Designing a nanobody against an SMc04008-like protein

The surface this nanobody covers is mostly helical, with adjoining loops, and mixes hydrophobic patches with acidic and basic side chains. It belongs to an SMc04008-like domain-containing protein from Erythrobacteraceae. All structures and binding effects described here are computed, not measured.

The target sequence, which may be one domain of the protein, is: MDTNTDTLDQLPDDVAAAAFRRLVRHLQHRHDAQNIDLMGLSGFCRNCLADWILDAGFEGDKADARELIHGMPQNEWKATRQTPATDEQLARMKESVAKNRVE

The starting nanobody is: QVQLQESGGGLVQPGGSLRLSCAASGRTYGILFMSWFRQAPGKEREFVATASWSVDEDFYADSVQGRFTVSRDNAKNTVYLQMNSLKPEDTAVYYCAIEKMLRSGPTRVYWGQGTQVTVSS

Folding the sequences together gives this model.
Amino acid sequence: MDTNTDTLDQLPDDVAAAAFRRLVRHLQHRHDAQNIDLMGLSGFCRNCLADWILDAGFEGDKADARELIHGMPQNEWKATRQTPATDEQLARMKESVAKNRVE
Amino acid sequence: QVQLQESGGGLVQPGGSLRLSCAASGRTYGILFMSWFRQAPGKEREFVATASWSVDEDFYADSVQGRFTVSRDNAKNTVYLQMNSLKPEDTAVYYCAIEKMLRSGPTRVYWGQGTQVTVSS
């Protein structure tokens, strides 16, 4: 999987799992941090984390994974936490995601 | 290992409507955007519309704003392009594209084969 011999391999699986759960719980707590702003800053967001656990073998569909990562169903998140995107947020997201590309 | 299939193209009279579909299959996790582009004979490929799955926002080229609408079916990994009030200038091959995050972290763009839309009286 990771072929770097001395970097991320230094984390035992149980340590990595504990740290990941802490990250997710922190993001659930910080519901003021909009997914579009996370995308604009770093090129990924909570929905990306949901896709990562699915790709790693999580048993469930996209809705199940998104609910796990957000700590509530996606329709509830949209209704109670998500704000409409501004043009500036969209522009920042597009620029940030372009930096993720290979080639 | 992701495949895109466009469908729904055809011949329509000016003022008419068509609905295009783009279905993603295979390794579909990590899709950030599903977008529509079009290319008319002798012209460069141009952006039409995007459905952003990552943040649930849609955006459009000025030339189609108000006439075209994207929508999504998350369960089917499918994006639709509803094209209303069609004009002869909309005649083109329409391509679906996805921007998908790889396991290593970077993204890659994948293209479908295209579907022909012809607007003619």
């Amino acid at each position: 999987m990771d072929t770097n011999t001395d970097t991320l391999d230094q984390l035992p699986d149980d340590v990595a799992a504990a740290a990941f759960r802490r990250l997710v719980r922190h993001l659930q707590h910080r519901h003021d941090a909009q997914n579009i702003d996370l995308m604009g800053l770093s090129g990924f967001c909570r929905n990306c984390l949901a896709d990562w656990i699915l790709d790693a073998g999580f048993e469930g569909d996209k809705a199940d994974a998104r609910e796990l990562i957000h700590g509530m169903p996606q329709n509830e998140w949209k209704a109670t936490r998500q704000t409409p995107a501004t043009d500036e947020q969209l522009a920042r997201m597009k620029e940030s995601v372009a930096k993720n590309r290979v080639e | 290992q992701v495949q895109l299939q466009e469908s729904g193209g055809g011949l329509v009279q000016p003022g008419g409507s068509l609905r295009l579909s783009c279905a993603a299959s295979g390794r579909t996790y990590g899709i950030l955007f599903m977008s529509w582009f079009r290319q008319a004979p002798g012209k460069e490929r141009e952006f039409v519309a995007t459905a952003s799955w990552s943040v649930d926002e849609d955006f459009y080229a000025d030339s189609v704003q108000g006439r075209f609408t994207v929508s999504r079916d998350n369960a089917k990994n499918t994006v639709y392009l509803q094209m209303n009030s069609l004009k002869p200038e909309d005649t083109a091959v329409y391509y679906c594209a996805i921007e998908k995050m790889l396991r290593s972290g970077p993204t890659r763009v994948y293209w479908g084969q295209g579907t022909q839309v012809t607007v003619s009286s």

Numbering runs sequentially along each chain rather than by an antibody scheme. At the outset, CDR1 lies against target D51, L54 and D55, CDR2 covers the region around target I36, M39 and M93, and CDR3 runs alongside target N100 to V102. Each round makes substitutions in the best design so far.

What happens with D56N+F59L, where binder D56 forms a salt bridge with target K78 and binder F59 rests on target K94? Predicted affinity decreases, and the starting design stays. N56 has no lasting contact, while L59 leans on target L90 instead of K94. Losing the charge pair is a plausible cost, though the smaller side chain at 59 may also contribute.

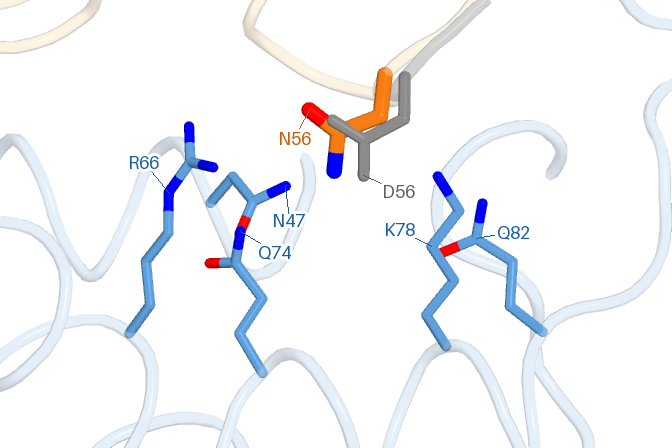
D56N is shown near target R66, K78 and Q82, with the old side chain in gray, the new one in orange and target residues in blue. The close-ups each come from a single predicted structure, whose polar contacts are dashed; only those that persist from model to model count as bonds in the text.

How does G30P+D56N fare, given that the backbone of binder G30 hydrogen-bonds to target D51 and D56 pairs with target K78? It is predicted to be severely damaging and is dropped. The model cannot place this binder reliably, so there are no new contacts to interpret. Proline restricts the backbone and lacks an amide hydrogen, which could compound the loss of charge.

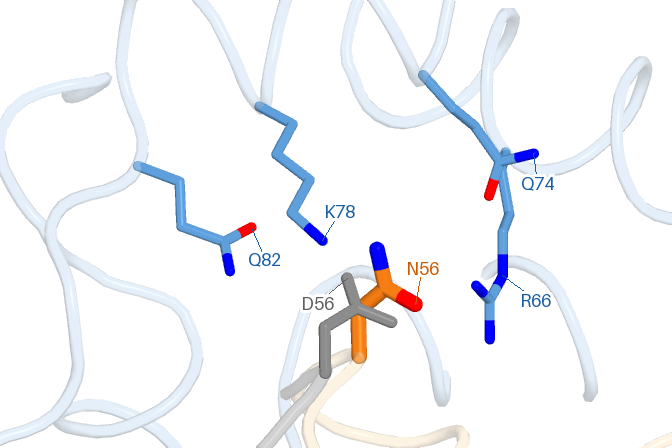
D56N is shown with target R66, Q74, K78 and Q82.

What follows from F59Y+P106R, where binder F59 touches target K94 and P106 touches target V102? The pair is computed to be favorable and joins the best design so far. Y59 spans target L90 and K94. R106 lies against target N100 and V102 and hydrogen-bonds to the backbone of N100 and R101. These additions probably outweigh binder L32 losing contact with target V97, but neither substitution can be credited alone.

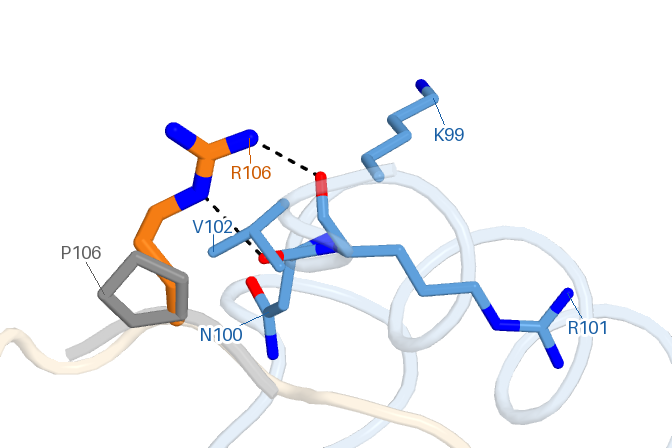
P106R is shown beside target K99 through V102.

What about W53L+S54A+V109I? Binder W53 and S54 make backbone hydrogen bonds to target R66 and N47 respectively, S54 also touches target M39, and V109 meets target R101. The trio comes out ahead in the prediction and is carried forward. Both hydrogen bonds and the R101 contact persist, while A54 leaves M39 and binder Y29 stops resting on target D55. The contacts do not explain the gain.

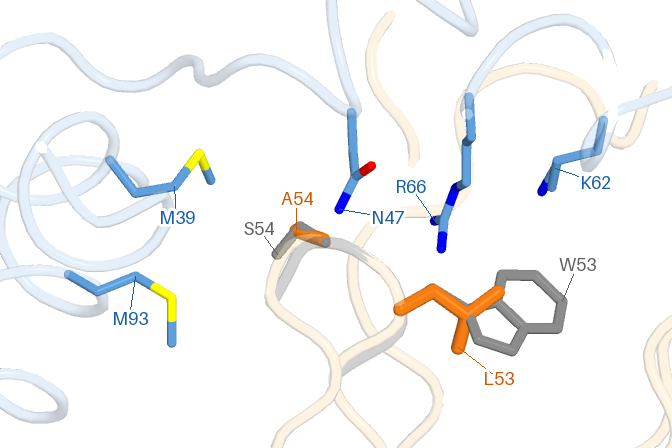
W53L and S54A are shown with target M39, N47 and R66.

Does S104T matter, at a CDR3 serine with no persistent target contact? It is predicted to be neutral, and the best design so far keeps serine. Threonine makes no lasting contact either, so its extra methyl group probably has nothing to engage.

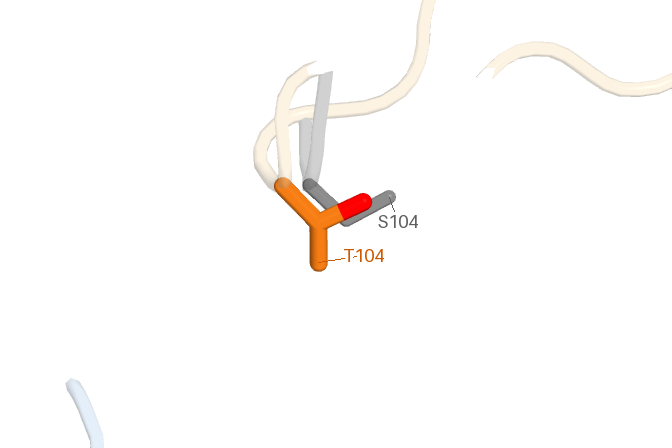
S104T is shown with no target residue near enough to draw.

What is the effect of V55L+T107I? Binder V55 sits among target N35, I36, M39 and M93, with a backbone hydrogen bond to Q82, while T107 touches target N100 and pairs backbone to backbone with N100 and V102. Predicted affinity decreases sharply, and neither is kept. I107 adds contacts with target V97 and R101, but L55 loses M39, and binder E57 and Y59 lose their packing against target A85 and K94. The extra bulk may shift CDR2.

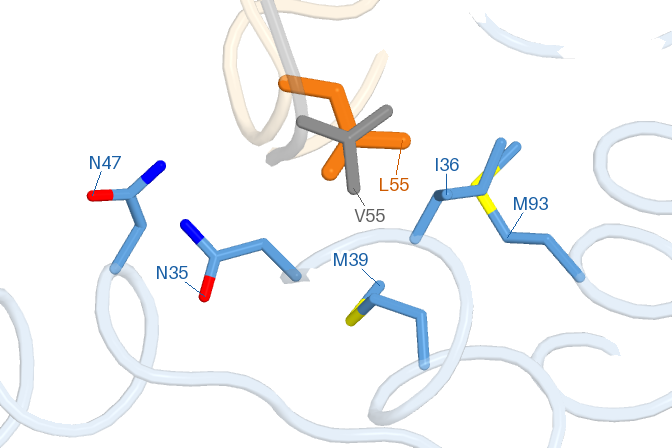
V55L is shown among target N35, I36, M39 and M93.

How does S52A do, where the binder's serine only grazes target M93? It is predicted to be beneficial and is adopted. Alanine also just brushes M93, but binder E57 now reaches target L90, and V55 gives up its backbone hydrogen bond to target Q82. The benefit looks indirect: removing the hydroxyl may let CDR2 settle differently against this hydrophobic surface.

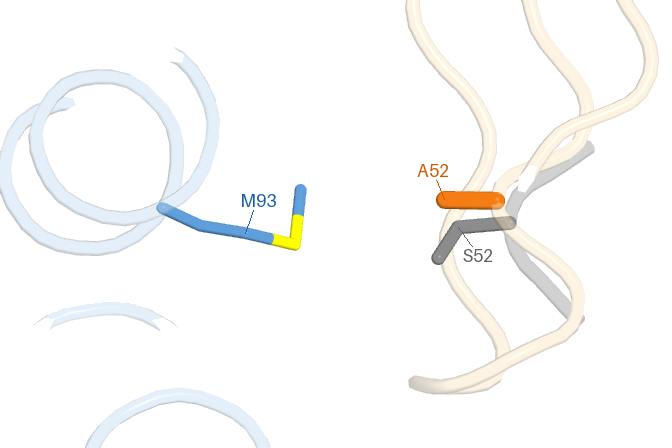
S52A is shown next to target M93.

What comes of R27P+Y29R, when binder R27 forms a salt bridge with target D55 and Y29 lies on target L54 and D55? The pair is predicted to be tolerated, with no clear gain, and is not retained. P27 has no stable contact, while R29 takes over the salt bridge and touches target D51 and L54. That handover may help keep the balance, although CDR2 loses contacts with target M39 and R66.

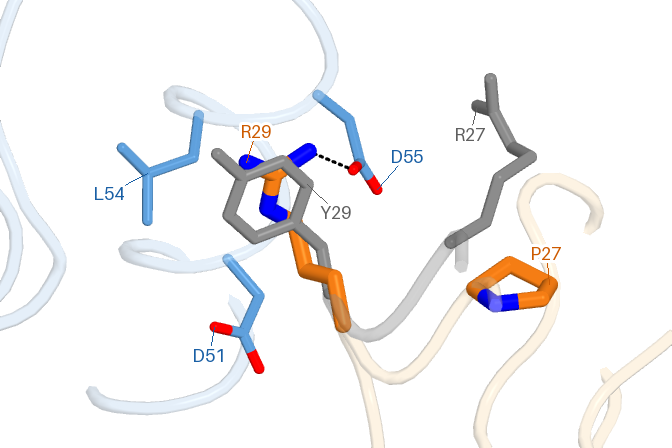
R27P and Y29R are shown with target D51, L54 and D55.

And I31P+Y59F+R106H? Binder I31 skims target D51, Y59 covers target L90 and K94, and R106 hydrogen-bonds to the target backbone at N100 and R101. The combination comes out far behind in the prediction and is discarded. P31 has no lasting contact, F59 keeps only K94, and H106 touches target N100 and V102 without those hydrogen bonds. The missing bonds, reduced packing and a stiffer CDR1 could each contribute.

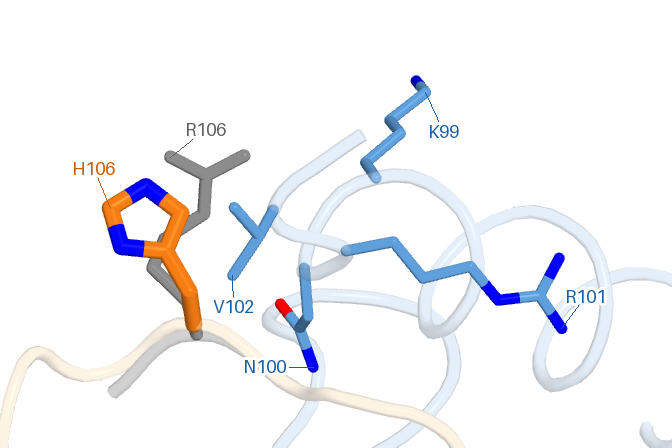
R106H is shown alongside target N100, R101 and V102.

What does V55W do where the binder's valine nestles among target N35, I36, M39 and M93? It is computed to be strongly unfavorable, so valine stays. Tryptophan touches the same residues and regains the backbone hydrogen bond to target Q82. However, binder D56 loses a salt bridge with target R66, and E57 no longer packs against target A85 and L90. The large ring seems to fit at its neighbors' expense.

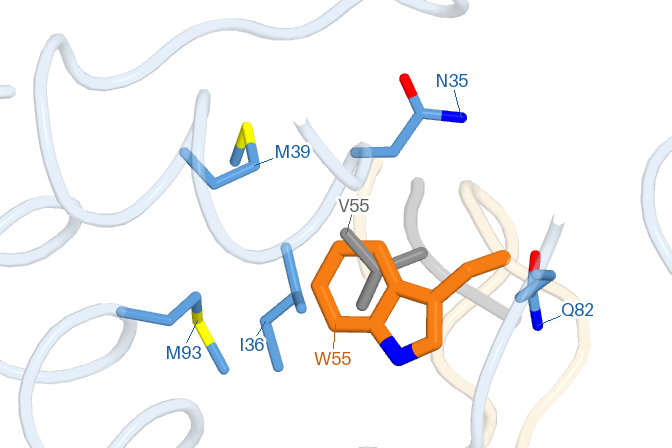
V55W is shown with target N35, I36, M39, Q82 and M93.

How does the design respond to G30L+Y59A+R103Y? Binder G30 now only brushes target D51, Y59 rests on target L90 and K94, and R103 forms a salt bridge with target D55. Predicted affinity decreases greatly, and the set is dropped. L30 gains contacts with target D51, W52 and D55, but A59 hardly reaches L90 and Y103 only skims D55. Losing both an aromatic contact and a charge pair probably outweighs anything leucine adds.

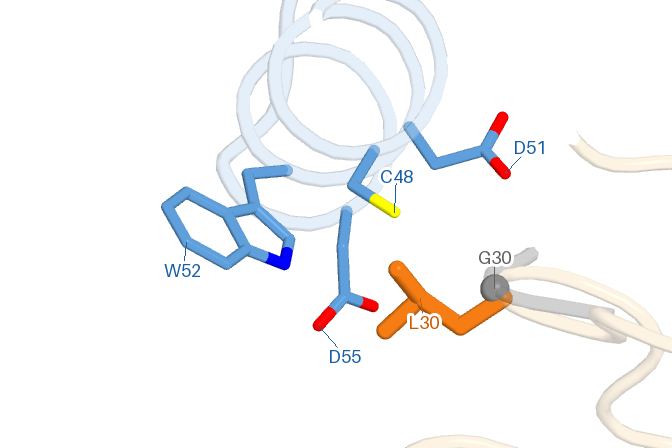
G30L is shown near target C48, D51, W52 and D55.

Where does L32V+A52W+R106L lead? Binder L32 lightly contacts target M39, C48 and V97, A52 grazes target M93, and R106 bonds to the backbone of target N100 and R101. The set is predicted to be highly deleterious and is left behind. The new tryptophan covers target M93, K94 and V97, while binder F33 loses M93 and V97, suggesting that one ring displaces the other. V32 remains a marginal contact, and L106 lacks arginine's hydrogen bonds.

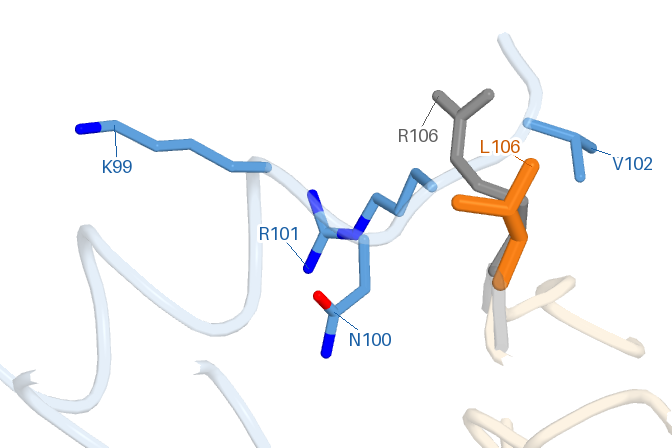
R106L is shown with target K99, N100, R101 and V102.

What changes with T107V, where the binder's threonine touches target N100 and pairs with the backbone of N100 and V102? It comes out behind in the prediction, and threonine remains. Valine preserves the pairing and also touches target R101, but binder E99 loses its packing against that arginine. Since valine is about the size of threonine, the result suggests that the hydroxyl suits this polar setting better than a methyl group.

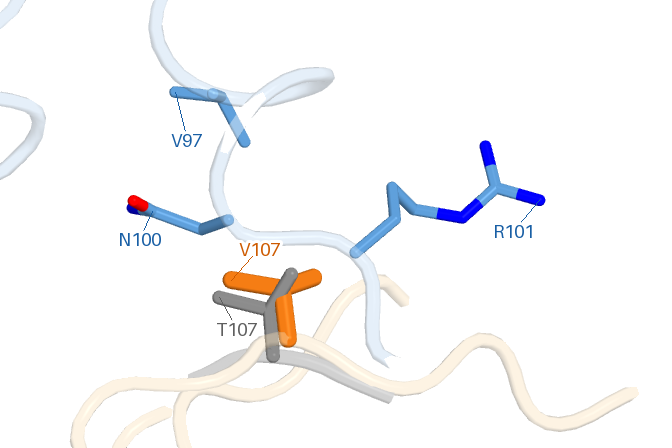
T107V is shown beside target V97, N100 and R101.

How does A54S+Y59F+M101L compare? Binder A54 has a backbone hydrogen bond to target N47, Y59 meets target L90 and K94, and M101 lies on target W52. The trio is computed to be very unfavorable and is not kept. S54 retains the bond and L101 adds target C48, but F59 loses L90, and binder L53 and D56 lose their polar links to target R66. Those losses may be responsible, though no single substitution can be blamed.

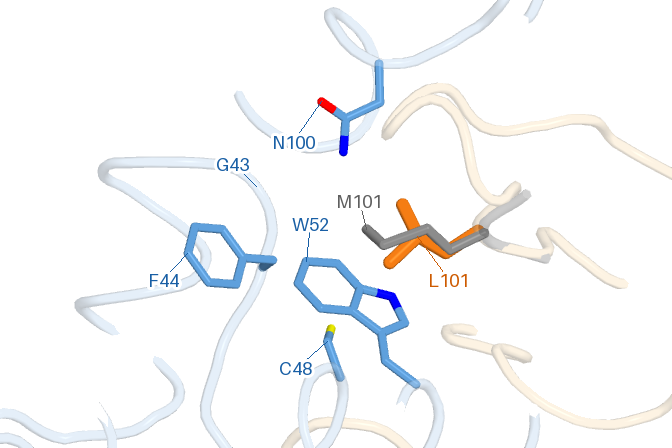
M101L is shown with target F44, C48, W52 and N100.

What results from Y59F+R106L, with binder Y59 on target L90 and K94 and R106 bonded to the backbone of target N100 and R101? Predicted affinity decreases, leaving the best design so far unchanged. F59 keeps both contacts here, and L106 still lies against target N100 and V102, but the hydrogen bonds vanish. That is the likeliest cost, although tyrosine's hydroxyl may matter too.

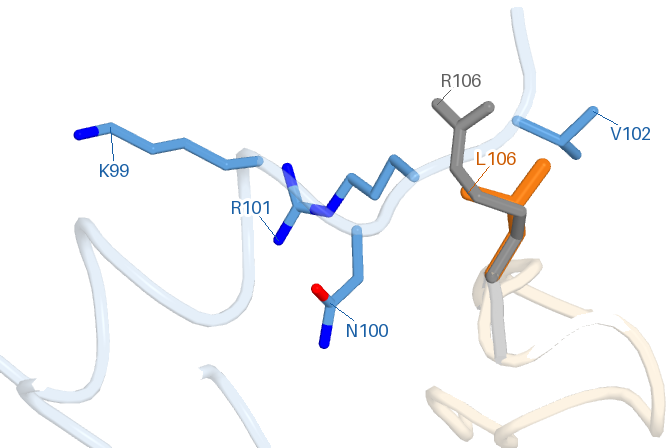
R106L is shown next to target K99 through V102.

What does V55F bring to the binder valine's site among target N35, I36, M39 and M93? It is predicted to be severely damaging, and valine is retained. Phenylalanine keeps those contacts and adds the backbone hydrogen bond to target Q82. As with tryptophan, binder D56 loses its salt bridge to target R66 and E57 leaves target L90, again suggesting that bulk distorts the loop.

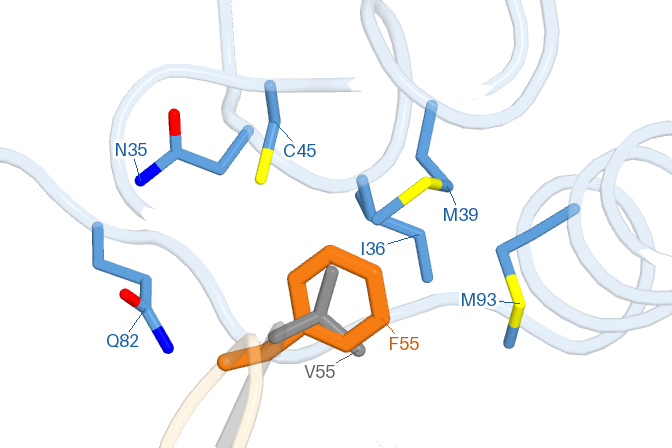
V55F is shown among target N35, I36, M39, Q82 and M93.

The best design overall carries S52A+W53L+S54A+F59Y+P106R+V109I and comes out far ahead of the start in the prediction, with a confidently modelled interface. Its sequence is: QVQLQESGGGLVQPGGSLRLSCAASGRTYGILFMSWFRQAPGKEREFVATAALAVDEDYYADSVQGRFTVSRDNAKNTVYLQMNSLKPEDTAVYYCAIEKMLRSGRTRIYWGQGTQVTVSS

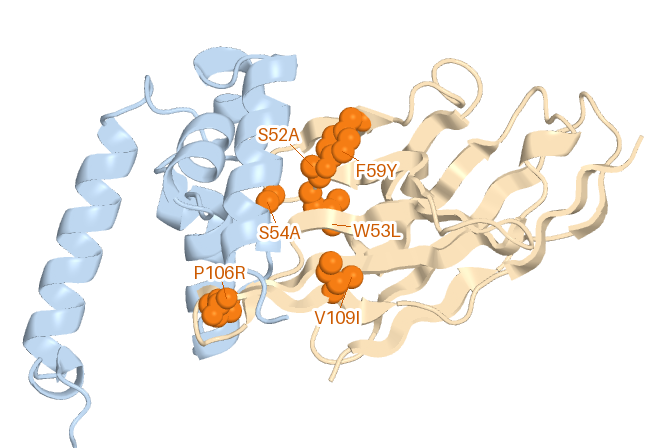
The whole final complex is shown with the target in pale blue, the binder in pale orange and the side chains that differ from the start as orange spheres.

What, then, does this target want from a binder? In CDR2, the predictions favor compact side chains: alanine at 52 and valine at 55, against the patch around target I36, M39 and M93. Binder L53 and A54, favored as a group with I109, hold target R66 and N47 through backbone bonds. The preferred design also has an acidic residue at 56 for target R66 and K78, glutamate at 57 by target A85 and L90, and aromatic rings at 33 and 59 along the target's L90 to V97 stretch.

Elsewhere, the predictions favor threonine at binder 107 and arginine at 106 against the target's N100 to V102 backbone, although the arginine is never tested apart from other changes. Binder R27 and R103 complement target D55, and binder E99 pairs with target R101. The predictions argue against large aromatics at 55 and nonpolar replacements at 107. Less certainly, since the evidence comes from combined substitutions, they discourage bulk at 52, proline at 30 or 31, and removing the charge at 56, 103 or 106. An added contact is no assurance of a predicted gain when neighboring residues lose theirs.